A helical surface that mixes arginines with exposed tryptophans and leucines poses two chemical problems at once. A binder must cover the nonpolar side chains while leaving the neighboring positive charges with either water or a polar partner. The target here, a DUF3263 domain-containing protein from Actinomycetota, presented such a surface to a nanobody.

Target sequence: MTDLDTVPLTDRDRAILDFERSWWTRGGVKETAIGEELELSASRYYALLAEIMDMPAAMDHDPLLVRRLRRLRDARRRSRAAGAEAARDADAGGRP

Starting nanobody: EVQLVESGGGLVQAGGSLRLSCVASGIDIGDYLTAWYRQPPGNERDWVATIDEEEIKYADSVKGRFTVSRDNAKNTLYLQMNSLEPEDTATYYCWDDLSSIWGQGTLVTVSS

Structure prediction before any mutation:
Amino acid sequence: MTDLDTVPLTDRDRAILDFERSWWTRGGVKETAIGEELELSASRYYALLAEIMDMPAAMDHDPLLVRRLRRLRDARRRSRAAGAEAARDADAGGRP
Amino acid sequence: EVQLVESGGGLVQAGGSLRLSCVASGIDIGDYLTAWYRQPPGNERDWVATIDEEEIKYADSVKGRFTVSRDNAKNTLYLQMNSLEPEDTATYYCWDDLSSIWGQGTLVTVSS
């Protein structure tokens, strides 16, 4: 059992998921709303979202959203692998 | 390359109907969240409807009048607009969450 399997969602985790599910119903710019509503930079928001989406508790909270996010990540990973050759990054990442 | 092409807009009298189409290429629209937005003249772009898997949601201003559907075999998203009102006048856009690219839009003008 990994730490992710036992970790409950924090209030911030839920707020991030709920924002991601419905941000398009708002007017304005997403990054501005992230700063105003969540007090996060855009880069921090996406880093947290990437960690949260793999948590079992996130799937329990909003399965439709989590499936959507995983489909997008997988599609983007395939595109990056085809174009930007991740072999350089994988070689570097293999040495902590 | 993802492309989205909207069509079906035009001039219509209040109370009338139009069906908009969004033909996609470079993406299978059944696999991703897709949406309709509209931009009234001189205003910001407003969300109209979203379809993701079997879940369809509508903005309150269009509920009961507009219907979203997809034809995955034709890779096409549809917006059926009934009981049109002058405030529905806008350029209508389709959007997908994979590419986050907007099409060129199709103009709908509803006259009284």
């Amino acid at each position: 059992m990994t730490d992710l399997d036992t970790v409950p969602l924090t209030d911030r985790d839920r707020a991030i998921l709920d924002f991601e599910r419905s941000w398009w119903t708002r007017g304005g710019v997403k990054e501005t709303a992230i700063g105003e509503e969540l007090e996060l930079s855009a880069s921090r928001y996406y880093a947290l979202l990437a960690e949260i989406m793999d948590m079992p508790a996130a799937m329990d909270h909003d399965p439709l959203l989590v499936r959507r996010l995983r489909r997008l990540r997988d599609a983007r990973r395939r595109s990056r692998a085809a174009g930007a050759e991740a072999a350089r990054d994988a070689d570097a990442g293999g040495r902590p | 390359e993802v492309q989205l092409v909207e069509s079906g807009g035009g001039l219509v009298q209040a109370g009338g109907s139009l069906r908009l189409s969004c033909v996609a290429s470079g993406i299978d629209i059944g696999d991703y969240l897709t949406a309709w937005y509209r931009q009234p003249p001189g205003n910001e772009r407003d969300w109209v409807a979203t379809i993701d898997e079997e879940e369809i949601k509508y903005a309150d201003s269009v509920k009961g009048r507009f219907t979203v559907s997809r034809d995955n075999a034709k890779n096409t998203l549809y917006l059926q607009m009934n009981s049109l009102e002058p405030e529905d006048t806008a350029t209508y856009y389709c959007w997908d969450d994979l590419s986050s690219i907007w099409g060129q839009g199709t103009l709908v003008t509803v006259s009284s």

All structures and binding effects described here were computed, not measured. Numbering runs sequentially along each chain and follows no antibody scheme.

In the starting model, nanobody residues L33, Y37, W47 and T50 gathered around target W24, while acidic side chains in CDR2 and CDR3 paired with target arginines. This nanobody served as the initial running best, and each design was built on and compared with the running best of the moment.

The first design combined L33->Y in CDR1 with D97->S in CDR3. L33 had rested against target W24 and R68, while D97 had formed a salt bridge with R68, touched L72 and made a backbone hydrogen bond to R76. The result was a predicted loss. No reliable bound structure emerged, so contacts could not explain it, and neither mutation was kept.

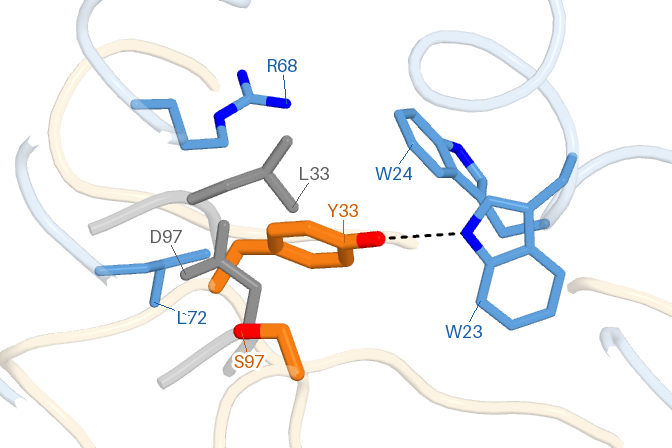
L33->Y and D97->S are shown near target W23, W24, R68 and L72, with old side chains in gray, new ones in orange and target residues in blue. Throughout, dashed lines are the polar contacts of just the one model drawn; the text follows the consensus of the predictions, so the two can differ.

In the second design, K57->Q replaced a CDR2 lysine that lay close to target R21. The mutation was predicted to be beneficial and entered the running best. Glutamine only grazed R21, so the gain probably came from relieving repulsion between two positive charges.

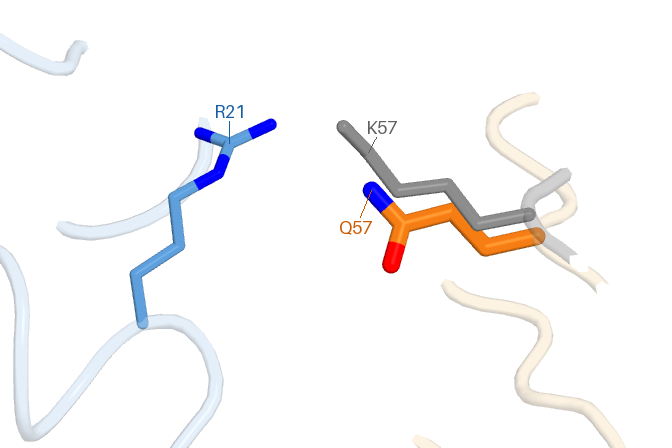
K57->Q is shown beside target R21.

The third design paired D31->Y with L98->D. D31 had made a backbone hydrogen bond to target R71, and L98 had made one to target R76 while lying against L72. The calculation disfavored the pair. D98 formed a salt bridge with R76, but Y31 scarcely reached target R78, and the nanobody's D97 lost its contacts with R68 and L72. The new interactions, including some in CDR2, apparently did not repay these losses.

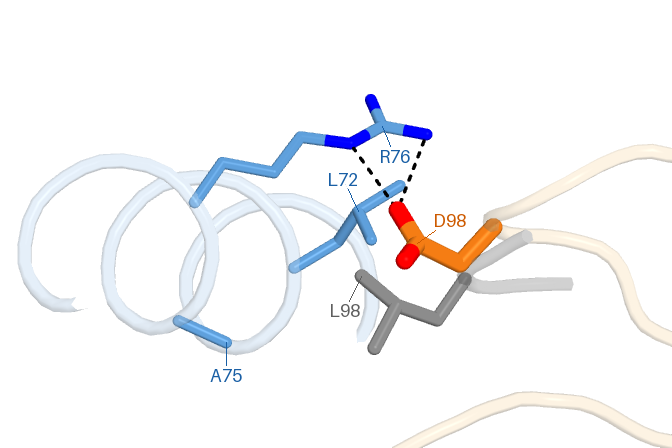
L98->D is shown with target L72, A75 and R76.

The fourth design carried only D97->W, at the aspartate that paired with target R68 and touched L72. A large predicted loss followed, and the nanobody could not be placed with confidence. Removal of the charge, addition of a bulky ring, or both may have been responsible.

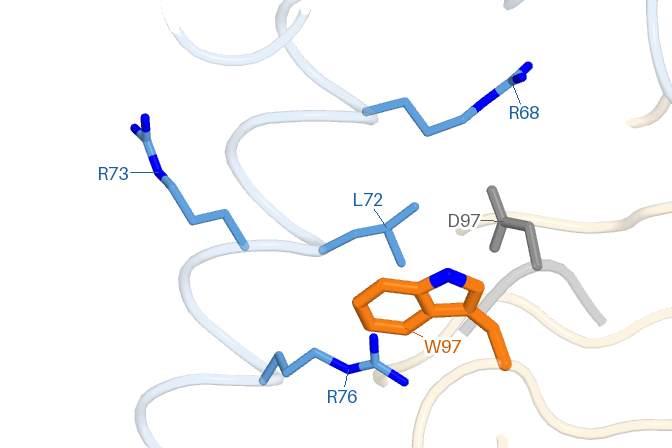
D97->W is shown among target R68, L72, R73 and R76.

In the fifth design, L33->D altered the leucine lying against target W24 and R68. It was predicted to be strongly deleterious. The model gave no dependable pose, but a plausible reason is that a carboxylate is costly to strip of water and covers a tryptophan poorly, even with an arginine nearby.

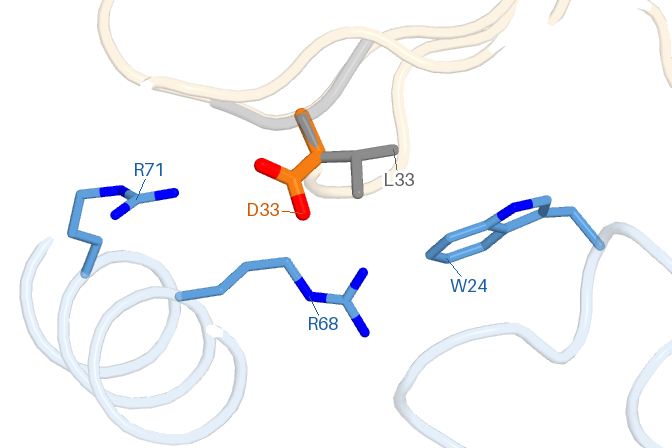
L33->D is overlaid on the earlier design's pose, near target W24, R68 and R71.

The sixth design introduced E55->W and D97->E. In the running best, E55 touched target L64, and D97 contacted target R68 and L72. The predicted effect was positive, and both mutations joined Q57 in the running best. W55 lay against target R21 and W24. E97 retained the R68 salt bridge and L72 contact and made a backbone hydrogen bond to R76, although it approached the like-charged target E20 and the nanobody's Y32 lost touch with L72. Broader aromatic coverage and a longer acidic side chain could each have helped.

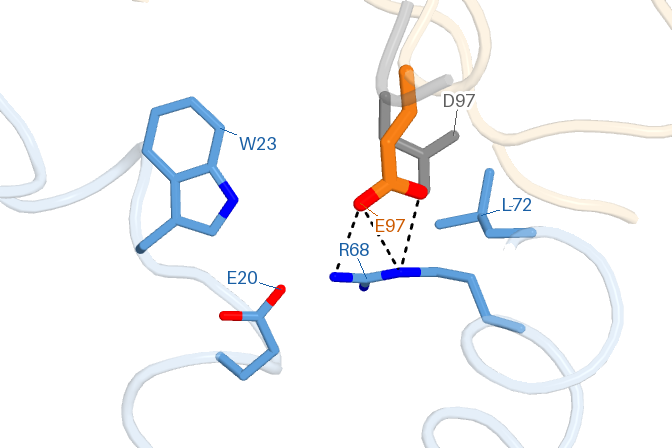
D97->E is shown with target E20, W23, R68 and L72.

The seventh design made L33->W and T50->A. Both original residues had touched target W24, and L33 had also met R68. The pair was predicted to diminish binding sharply. No trustworthy pose was found, so crowding by the larger ring at position 33 remained only a conjecture.

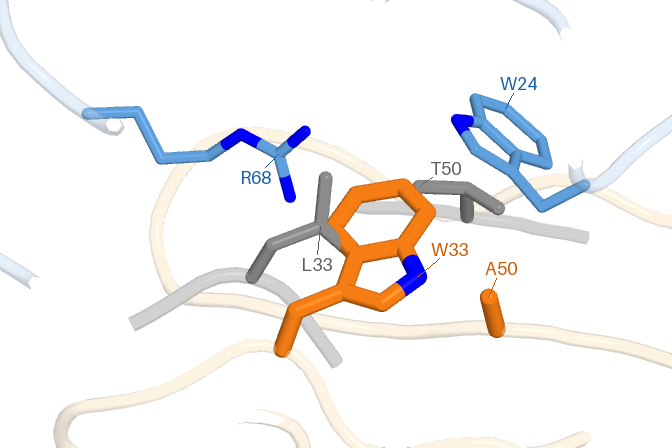
L33->W and T50->A are shown near target W24 and R68.

With L33->M, the eighth design changed that leucine alone, again beside target W24 and R68. The calculation strongly disfavored it. Methionine reached the same two residues, while the nanobody's Y32 lost contact with target R71 and its L98 gained contact with R76. These small shifts did not readily explain the outcome, though leucine's branched shape may have fitted better than a flexible, unbranched chain.

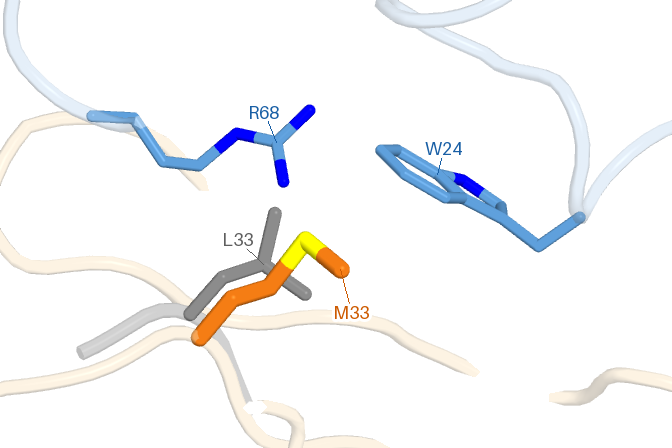
L33->M is shown with target W24 and R68.

The ninth design combined D31->G with the reversion W55->E. D31 had bonded through its backbone to target R71, and W55 had covered target R21 and W24. The predicted effect was strongly negative. G31 kept the backbone bond and E55 paired with R21, but the salt bridge between the nanobody's D52 and R71 disappeared. Lost aromatic coverage or a loop loosened by glycine could account for the result.

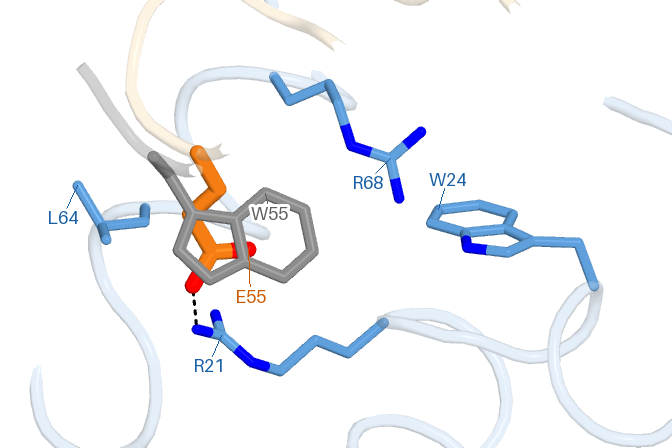
W55->E is shown among target R21, W24, L64 and R68.

In the tenth design, E54->F replaced a CDR2 glutamate with no persistent target contact. The predicted loss was large. F54 reached target L64, but the neighboring W55 lost its contact with target W24. The added ring may have disturbed a more valuable interaction than the one it supplied.

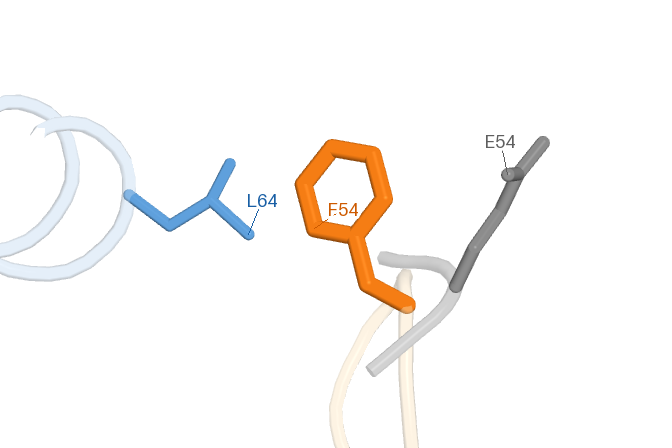
E54->F is shown beside target L64.

The eleventh design carried Y32->D and E97->Y. Y32 had leaned on target R71 and A75, and E97 had paired with target R68 while contacting L72 and R76. Together they were predicted to be highly deleterious. D32 only brushed R71 and L72, and Y97 kept the L72 and R76 contacts without the salt bridge. The nanobody's D52 picked up R68, but this seemingly could not offset the loss of the ring at 32, the acid at 97, or both.

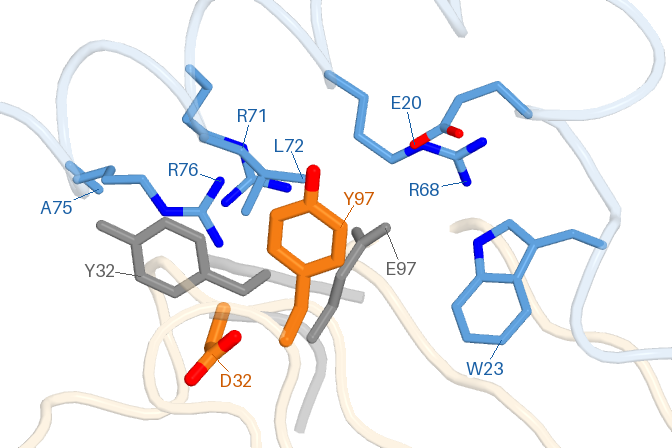
E97->Y and Y32->D are shown with target residues including R68, R71, L72, A75 and R76.

The twelfth design changed CDR3 through W95->M and L98->E. W95 had touched target W23, while L98 had covered target L72 and A75 and bonded through its backbone to R76. The calculation disfavored this design by a wide margin. The pose shifted, M95 made no lasting contact, and E98 paired with R76 while leaving L72 and A75. The ion pair was probably a poor exchange for nonpolar contact at two positions.

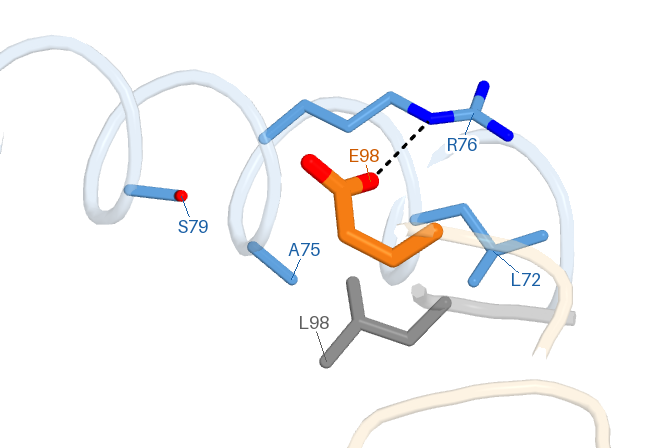
L98->E is shown near target L72, A75, R76 and S79.

The thirteenth design brought T50->V and E53->P into CDR2. T50 had touched target W24, and E53 had formed a salt bridge with target R71. The pair was predicted to boost binding and was carried into the running best. V50 stayed against W24, and P53 rested on R71. Elsewhere in the nanobody, Y32 gained a hydrogen bond to target R78, and E54 met target L64 and paired with R67. Valine may have offered W24 a less polar neighbor, and proline may have steadied the loop, but their effects were not separated.

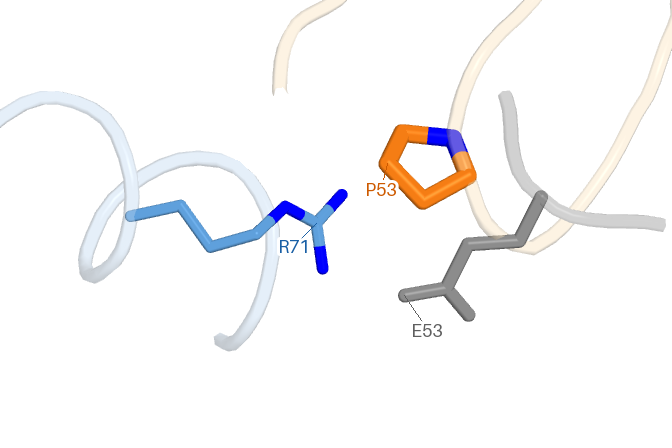
E53->P is shown beside target R71.

In the fourteenth design, L33->H and V50->I replaced two residues touching target W24, of which L33 also met R68. The outcome was a large predicted loss. Both new residues kept those contacts, and H33 added a hydrogen bond to R68, yet the nanobody's Y32 left target R71 and its L98 lost the backbone bond to R76. A changed fit around W24 may have unsettled these more distant contacts.

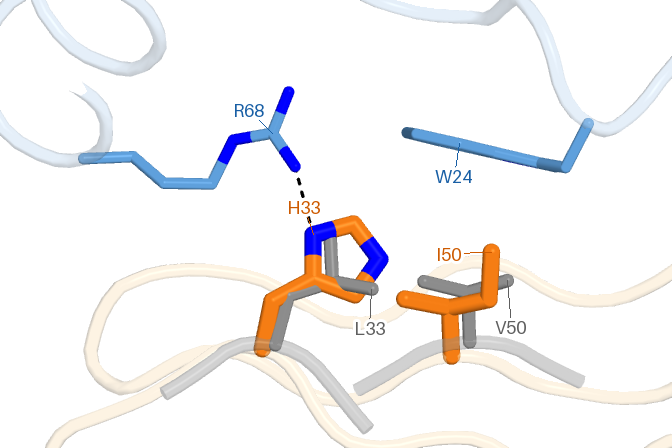
L33->H and V50->I are shown with target W24 and R68.

The fifteenth design combined D52->L and L98->D. D52 had paired with target R71, and L98 had lain across target L72, A75 and R76. Binding was predicted to diminish greatly. L52 touched target R68 instead, D98 retained only L72, and nanobody residues Y32, P53 and E54 each lost an arginine interaction. Net charge was unchanged, which suggested that the placement of acidic and nonpolar groups was what mattered.

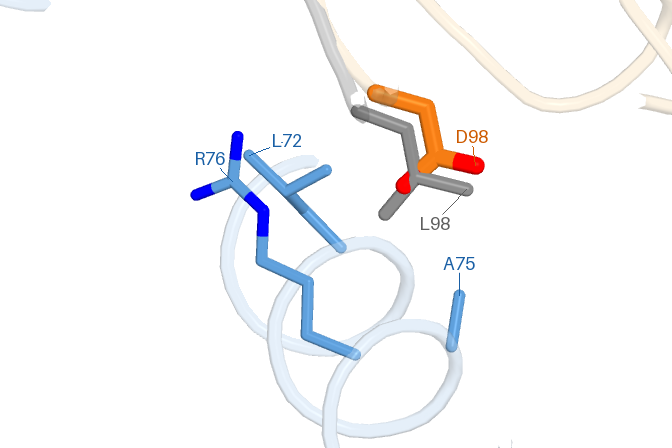
L98->D is shown near target L72, A75 and R76.

The sixteenth design made V50->A and P53->N, at residues resting on target W24 and R71, respectively. Its predicted effect was negative, and it was set aside. Both replacements kept their partners. The nanobody's Y37 and W95 gained contacts with W24, while its Q57 lost a hydrogen bond to that residue. These exchanges gave no clear explanation, although less nonpolar bulk or a more flexible loop could have contributed.

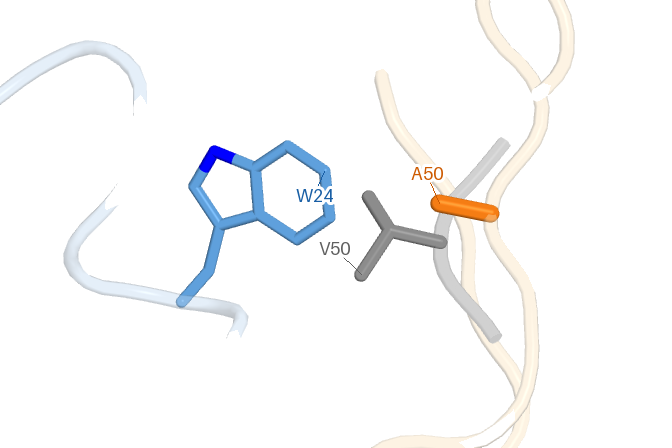
V50->A is shown beside target W24.

The thirteenth design was therefore the best overall. With T50->V, E53->P, E55->W, K57->Q and D97->E, it showed a large predicted gain over the starting nanobody and a confidently modelled interface.

Final nanobody: EVQLVESGGGLVQAGGSLRLSCVASGIDIGDYLTAWYRQPPGNERDWVAVIDPEWIQYADSVKGRFTVSRDNAKNTLYLQMNSLEPEDTATYYCWDELSSIWGQGTLVTVSS

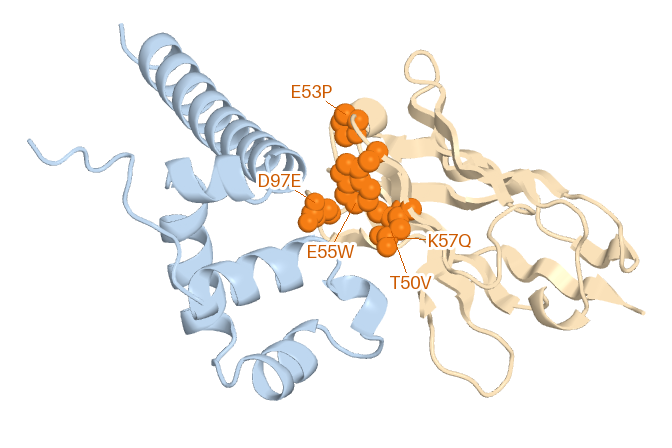
The whole final complex is shown with the target in pale blue, the nanobody in pale orange and side chains that differ from the start as orange spheres.

For this target, the predictions favored a binder that surrounded target W24 with the largely nonpolar L33, W47, V50 and W55, and met target W23 with W95. Neutral glutamine at binder position 57 was preferred to lysine near target R21 and, in the final model, hydrogen-bonded to W24. Along the target's arginine-rich helix, the favored binder placed the acids D52 against R71, E54 against R67 and R71, and E97 against R68. Its Y32 and P53 rings rested on R71, and its L98 covered L72 and A75.

The predictions argued most consistently against replacing binder L33, where even methionine was costly. They also disfavored aromatic rings in place of the acids at 54 and 97, and every design with an acid at 98, although those always carried a second mutation. On this surface, they favored keeping the nonpolar contacts intact over trading them for additional salt bridges.